Side-chain requirements of a minibinder for a Novosphingobium SH3b domain-containing protein

A histidine just past the end of a strand is the landmark of this site on the target, an SH3b domain-containing protein from Novosphingobium. Loop, strand and helix residues of the starting design, an 81-residue minibinder, all converge on it. The structures and binding effects described here are computed, and none is measured.

Target sequence: MVGRMIKLISKQSLAVMLAGASVAPVQAASDPAFPSWRSLRDPVVNMRVGPGEDYAIRFVYHRQNLPIKVLRLYQGWYLVEDPDGARGWMNARFVNKTPTAILRGKGAVEMHAGPAQGSALLWKLAPGNVGRVGPCQQGWCEFTLEARKGFVPQDRIWGPGAQ

Starting binder sequence: MKFVFAPPYKEDPDEPTTMLGDMSDEEFKKFVEKPLERMIEGVKMSEEEKKEAKKEAMEYFKKVREDYRKNKDYYEKLRKR

Predicted structure:
Amino acid sequence: MVGRMIKLISKQSLAVMLAGASVAPVQAASDPAFPSWRSLRDPVVNMRVGPGEDYAIRFVYHRQNLPIKVLRLYQGWYLVEDPDGARGWMNARFVNKTPTAILRGKGAVEMHAGPAQGSALLWKLAPGNVGRVGPCQQGWCEFTLEARKGFVPQDRIWGPGAQ
Amino acid sequence: MKFVFAPPYKEDPDEPTTMLGDMSDEEFKKFVEKPLERMIEGVKMSEEEKKEAKKEAMEYFKKVREDYRKNKDYYEKLRKR
């Protein structure tokens, strides 16, 4: 019939008596400040219309390390936004903290040997390529796509460092 | 100069992951080529660069398709999570 929300309360908190100080249970578990950058841990991840396995799937994602913007946490589910702005719920266990970005905008994204247009051009990357993103400087971010490493324009990424 | 393509990252749930393994060769070719053609349309490339990009895209998706065929049960279980 209609699906019911099952409250799964696992409540044995046994490591209690260290300093005799107990904190408020919810705030002590601290969620990261939102919005926050995350990425897909698994090669296949479902986005659902609600926070639970009994909610319909909105999209199926096929890109490990795809960057996502986490907007909210509810009972083990993240409300996320994808690179196209689509929103839905993902089980938090399929989400990781690996700092990745997806290349955006029109036309090829140039990857250079250094953080300057004048440095050697190494690769032309299509928008939609996903890689690890590192520090940004002078309008360029370190970007690693498989064995390819270099610098891409900061305004061509969606992920940590995006402006 | 070498161009690195990017496949689509999401799909409608009515086209499940295992369908990449189950597509006919003709359907699979269309699945790969149409998004790639759109992706490179606005990029200034020689005909040789376009040909190499198409070859790389096809090789990539053939590996993905083969992985789905070999591991169909695993991927079908993932869709239920």

The binder's N-terminal loop runs along target residues W123 to N129, its short strand pairs with the target strand leading to the histidine, H62, and its second helix ends near target V44. Each mutant carries one or more swaps and is compared with the template, the best design up to that point.

(1) With R to S at position 79, the predicted affinity of the binder for the target falls. Binder R79, near the end of the second helix, forms a hydrogen bond with target N46 that involves the backbone, whereas the serine mutant has no reliable pose. Serine may be too short, or too poor a helix former, to keep this end in place. The starting design remains the template.

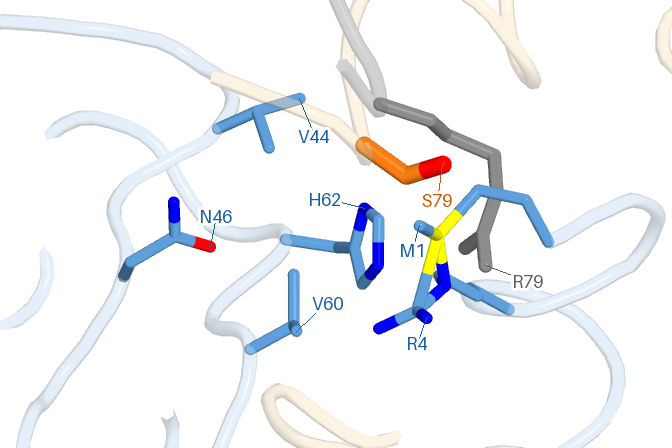
R to S at position 79, with the old side chain in gray, the new one in orange and target residues, including V44, N46, V60 and H62, in blue. Dashes in these pictures mark polar contacts in a single prediction; only those that persist from model to model count as bonds in the text.

(2) Provided P to L at position 13, E to K at position 37 and R to E at position 38 are present, the binder's hold is expected to tighten greatly. Binder P13, in the loop after the strand, rests on target I57 and R58. Leucine keeps these contacts, reaches target V60 and forms a backbone hydrogen bond with R58, plausibly because it has the amide hydrogen that proline lacks. Nearby, binder D12 gains a salt bridge to target R58 and contact with F59, and binder D14 also meets R58. In the first helix, position 37 stays off the target, while binder E38 gains a backbone bond to target G107. Packing is lost between binder F3 and target A126, and between binder E11 and target H62. No swap can be credited alone, and all three enter the new template.

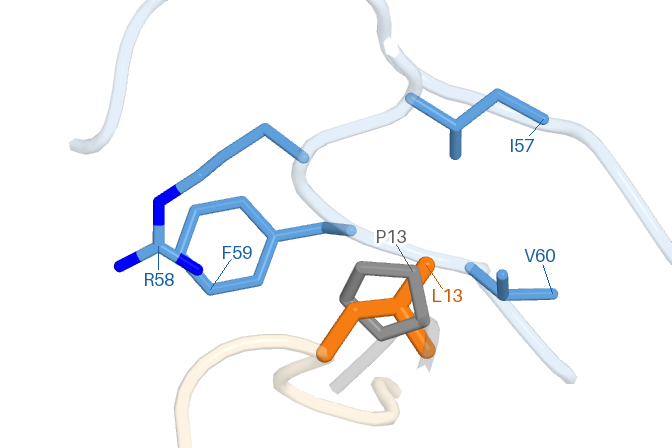
P to L at position 13, beside target I57, R58, F59 and V60.

(3) The swap under evaluation is K to W at position 10, and the result is modelled as a far looser binder than the template. In the binder's strand, K10 lies against target F59 and Y61 and forms salt bridges with D82 and D84. The mutant cannot be placed with confidence. Lysine seems suited here because it offers a hydrocarbon stem to the rings and a positive tip to the acids, a charge that tryptophan cannot supply.

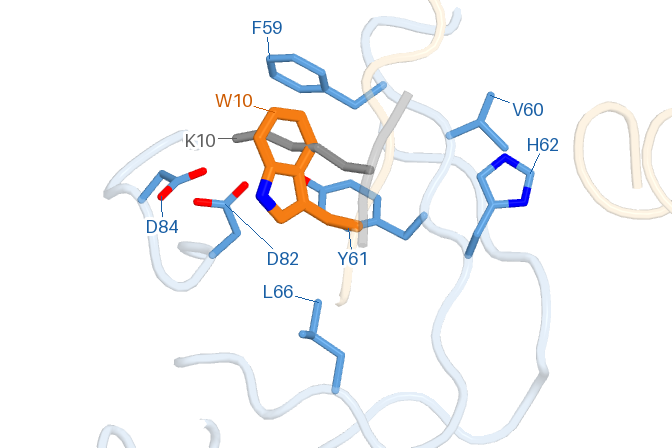
K to W at position 10, laid onto the template's pose, with target F59, Y61, D82 and D84.

(4) Together, A to S at position 6, L to V at position 78 and R to F at position 81 probably impair binding, and the predicted loss is large. In the template, binder A6 sits against target G128 and N129, and binder L78 against target V44. Binder R81, although close to the like charge of target R41, pairs with target D42 and leans on F94. The mutant has no dependable pose. Losing the terminal salt bridge may contribute, but the effects cannot be separated.

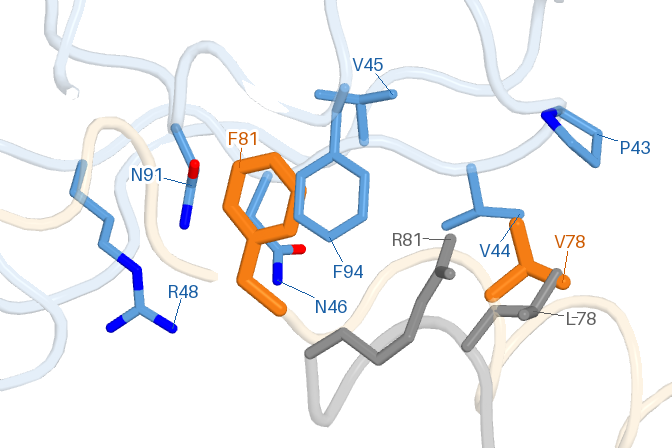
R to F at position 81 and L to V at position 78, laid onto the template's pose, near target P43, V44 and F94.

(5) Computed affinity following E to R at position 11 turns out much lower. Binder E11 pairs its backbone with target V60, packs against that valine and hydrogen-bonds to target H62. No trustworthy arrangement emerges with arginine. A carboxylate can accept a hydrogen bond from histidine, whereas the arginine side chain is a donor, so the swap may remove a suitable partner for H62.

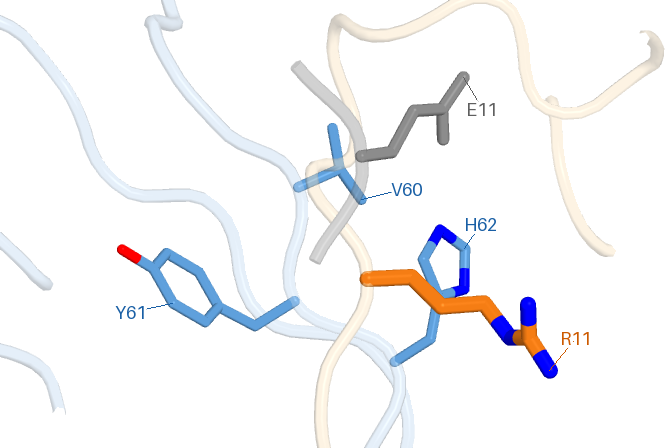
E to R at position 11, laid onto the template's pose, with target V60, Y61 and H62.

(6) In our computational screen, D to M at position 12 is predicted to weaken binding sharply. Binder D12, in the strand, forms a salt bridge with target R58 and touches F59, while the mutant's placement is uncertain. Methionine could in principle pack against the ring but cannot balance the arginine's charge, which suggests that the ion pair is what matters here.

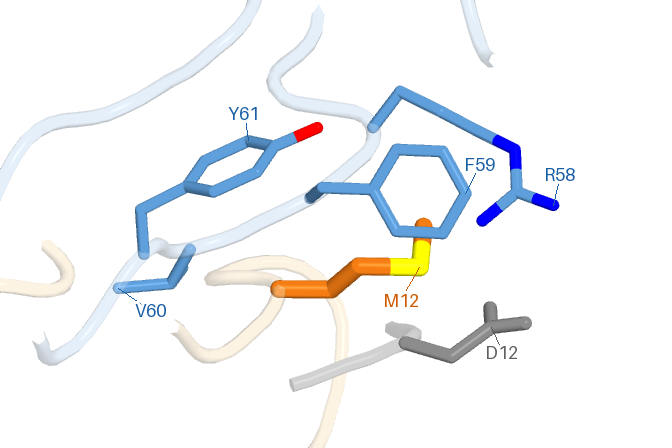
D to M at position 12, laid onto the template's pose, along target R58 to Y61.

(7) With A to P at position 6, the modelled affinity drops steeply. The small loop alanine fits against target G128 and N129, and the proline mutant finds no convincing pose. The space may tolerate little beyond a methyl group, and proline also restricts the backbone of a loop that follows the target closely.

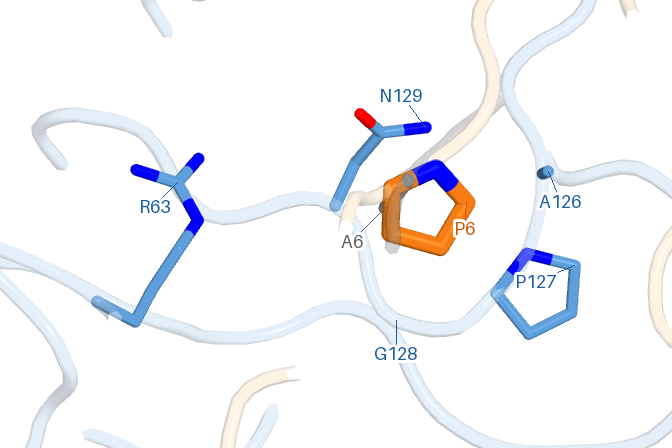
A to P at position 6, near target R63, G128 and N129.

(8) Provided A to E at position 6, E to F at position 11 and M to H at position 39 are present, the binder's hold is predicted to loosen greatly. Glutamate brings a charge to the spot beside target G128, and phenylalanine cannot reproduce the side-chain hydrogen bond to target H62. Binder M39, in the first helix, has a backbone bond to target A108 and packs against A108, L125 and A126, a nonpolar patch that may suit histidine less well. The mutant's pose is unresolved, and any of the swaps could be responsible.

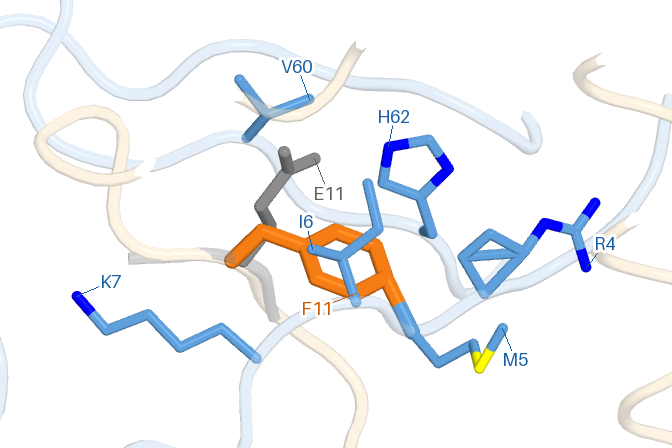
E to F at position 11, with target V60, H62 and R4 to K7.

(9) Here it is Y to V at position 68 that is evaluated, and the computed result is a far looser binder. Binder Y68, in the second helix, hydrogen-bonds to target H62 in the starting design but has no persistent target contact in the template. The valine mutant cannot be positioned reliably. Contacts do not explain the loss, though the tyrosine may support the binder's own fold.

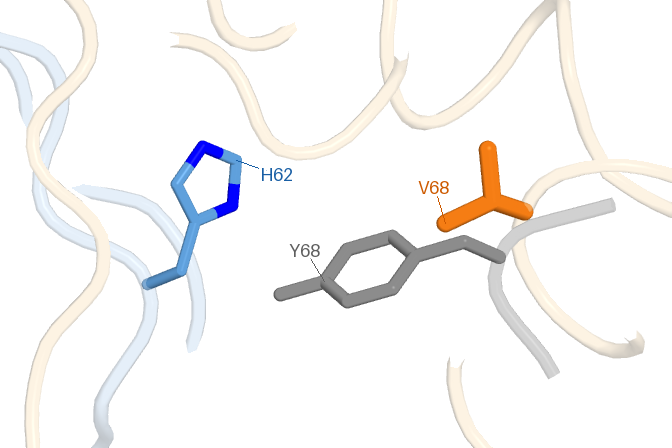
Y to V at position 68, laid onto the template's pose, with target H62.

(10) By prediction, F to S at position 5 probably impairs binding severely. Both residues only graze target A126 and N129, yet the binder moves. Its M1 gains contact with target W123 and its F3 with target A126, while its E38 and M39 lose their backbone bonds to target G107 and A108, along with the packing on A108. The ring may therefore act indirectly, helping to hold the N-terminal loop and first helix in register.

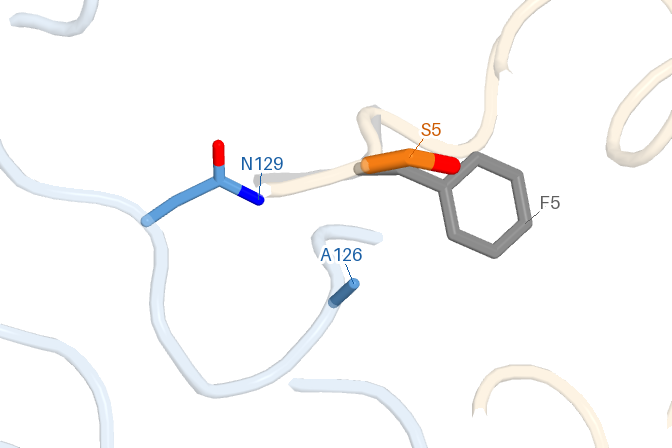
F to S at position 5, beside target A126 and N129.

(11) Predicted affinity following V to Q at position 4, Y to S at position 9 and R to Y at position 81 turns out far lower. Binder V4 nestles among target W123, L125, L145 and R148, with backbone bonds to K124 and A126. Binder Y9 lies among target Y61, R63, L66, P83 and I102 and hydrogen-bonds to D84. The mutant yields no credible complex. A polar residue at the first site, a much smaller one at the second and the lost charge opposite target D42 are all plausible causes.

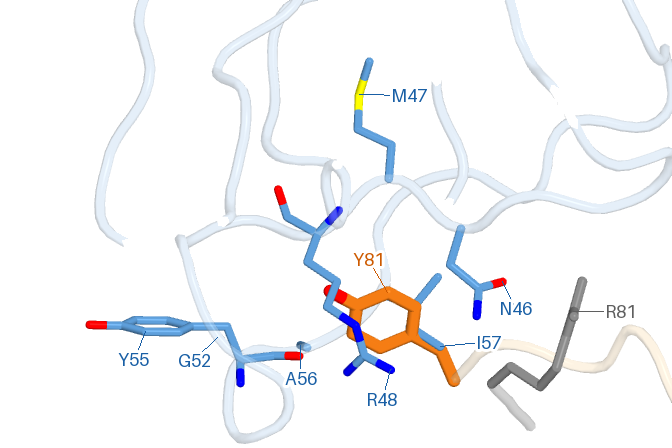
R to Y at position 81, laid onto the template's pose, with target N46, R48, Y55 and I57.

(12) Our screen predicts that K to W at position 2, A to Y at position 6 and L to N at position 78 together weaken binding greatly. Binder K2 lies along target W123 and pairs its backbone with target K124. Tyrosine adds bulk where binder A6 meets target G128 and N129, and asparagine replaces the nonpolar partner of target V44. Without a reliable pose for the mutant, the loss cannot be apportioned.

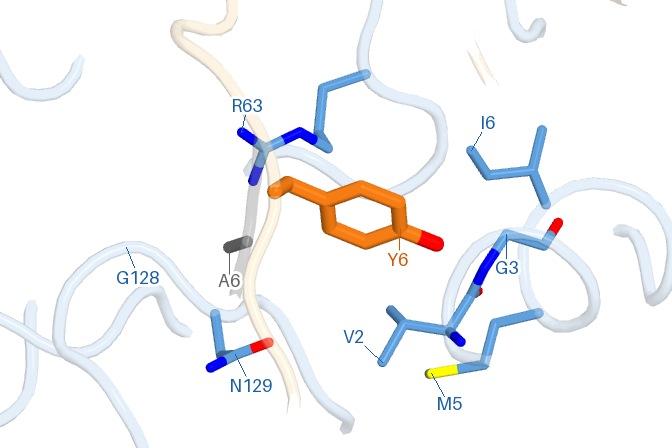
A to Y at position 6, with target residues including R63, G128 and N129.

(13) With V to Y at position 4, F to T at position 5 and A to L at position 6, the expected affinity falls. Binder Y4 loses the valine's packing and backbone bonds and only brushes the target, T5 stays peripheral, and L6 merely skims target R63, G128 and N129. The binder shifts, and its first helix releases target G107 and A108. Its K2 approaches the like charge of target R148, and its R81 gains a hydrogen bond to target R48. The larger residues at positions 4 and 6 may keep the loop from seating.

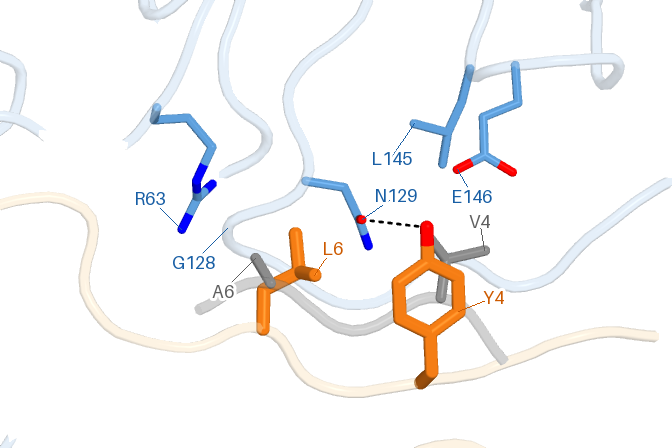
V to Y at position 4 and A to L at position 6, with the template laid onto the new pose, near target R63, G128, N129, L145 and E146.

(14) Provided P to M at position 7, K to I at position 10 and M to E at position 45 are present, the modelled hold loosens by a wide margin. Position 7 gives up its packing and hydrogen bond with target R63. Binder I10 still touches target F59 and Y61, and now R4, but cannot form salt bridges with D82 and D84. In the altered pose, binder Y9 loses its packing on target Y61 and P83 and its bond to the D84 backbone. Binder E45 turns a glancing contact with target K124 into a salt bridge, and binder F3 and P35 reach target A108 and I6, respectively, but these gains apparently fail to compensate.

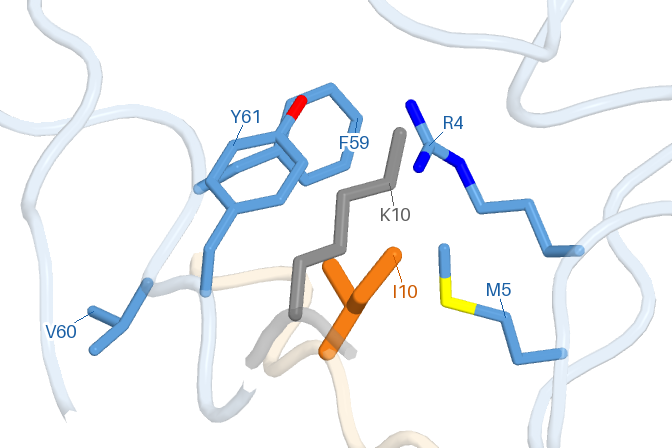
K to I at position 10, with the template laid onto the new pose, near target R4, F59 and Y61.

(15) Under evaluation is M to V at position 39, and the result is a tighter predicted binder than the template. Valine keeps the backbone bond to target A108 and the contact with A126, but gives up methionine's packing on A108 and L125. The contacts alone do not explain the gain, although a compact side chain may cost less to immobilize. The swap is carried forward.

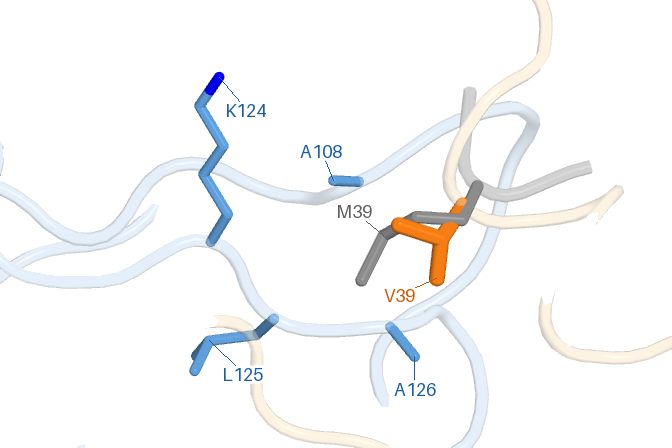
M to V at position 39, with target A108, K124, L125 and A126.

(16) Y to E at position 68 probably impairs binding, with a large computed loss. Neither residue touches the target consistently, but the pose changes: binder M1 meets target W123, and binder R81 loses a hydrogen bond to the backbone of target V44. As with valine at this position, an indirect effect of removing the aromatic ring seems plausible.

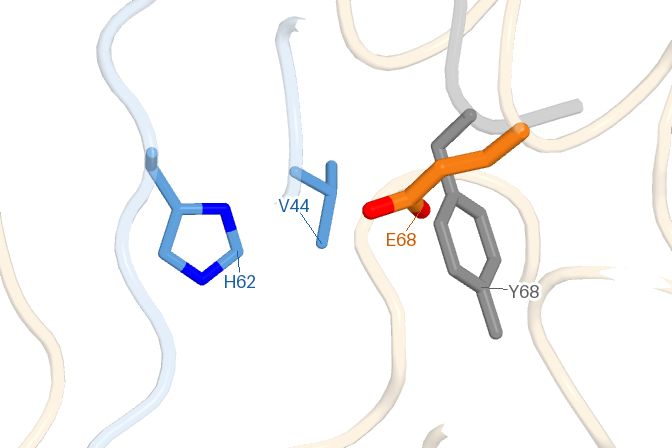
Y to E at position 68, with the template laid onto the new pose, near target V44 and H62.

(17) Modelled affinity following P to R at position 35 turns out higher. Neither residue makes lasting contact with the target from this position in the first helix. Elsewhere, binder F3 gains packing on target A108 and binder Y75 on target V44, while binder V4 loses touch with target L145. Proline interrupts helical hydrogen bonding, so its replacement may steady the helix. This mutant becomes the template.

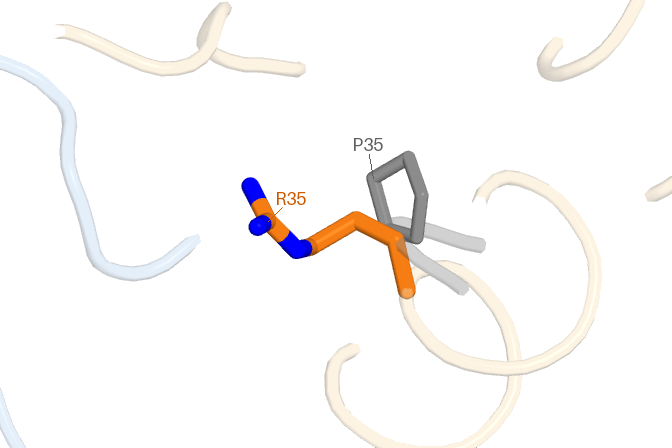
P to R at position 35, with no target residue close enough to be drawn.

The best design overall combines P to L at position 13, P to R at position 35, E to K at position 37, R to E at position 38 and M to V at position 39. It is predicted to bind far better than the start, and its interface is modelled with confidence.

Final binder sequence: MKFVFAPPYKEDLDEPTTMLGDMSDEEFKKFVEKRLKEVIEGVKMSEEEKKEAKKEAMEYFKKVREDYRKNKDYYEKLRKR

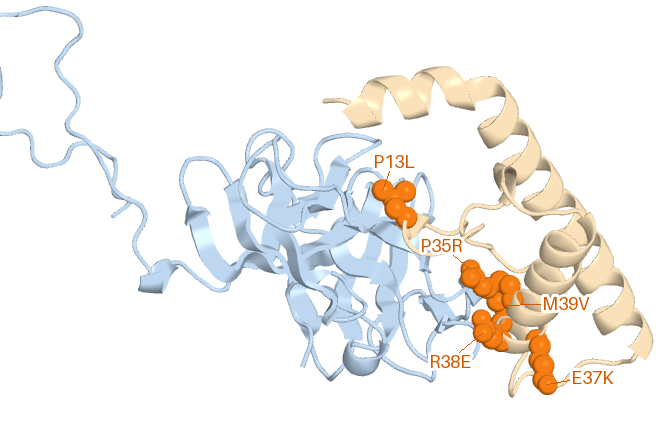
The final complex, with the target in pale blue, the binder in pale orange and the side chains that differ from the start as orange spheres.

The predictions favor a binder whose residues 9 to 13 pair with target R58 to H62 and match the surrounding chemistry. Single swaps support lysine at position 10 for target D82 and D84, glutamate at 11 for target H62 and aspartate at 12 for target R58. They also support alanine at 6, against target G128 and N129, and compact, nonpolar valine at 39, against target A126. Contacts and combined swaps suggest, less firmly, a small hydrophobic residue at 4, proline at 7, tyrosine at 9, leucine at 13 and 78, and arginine at 81 opposite target D42.

The predictions also favor arginine over serine at 79, and aromatic residues at 5 and 68 even though these scarcely meet the target. They count against neutralizing or reversing the strand's charges, crowding positions 4 and 6, and keeping proline in the helix at 35 or, more tentatively, at 13, where the backbone can otherwise bond to the target.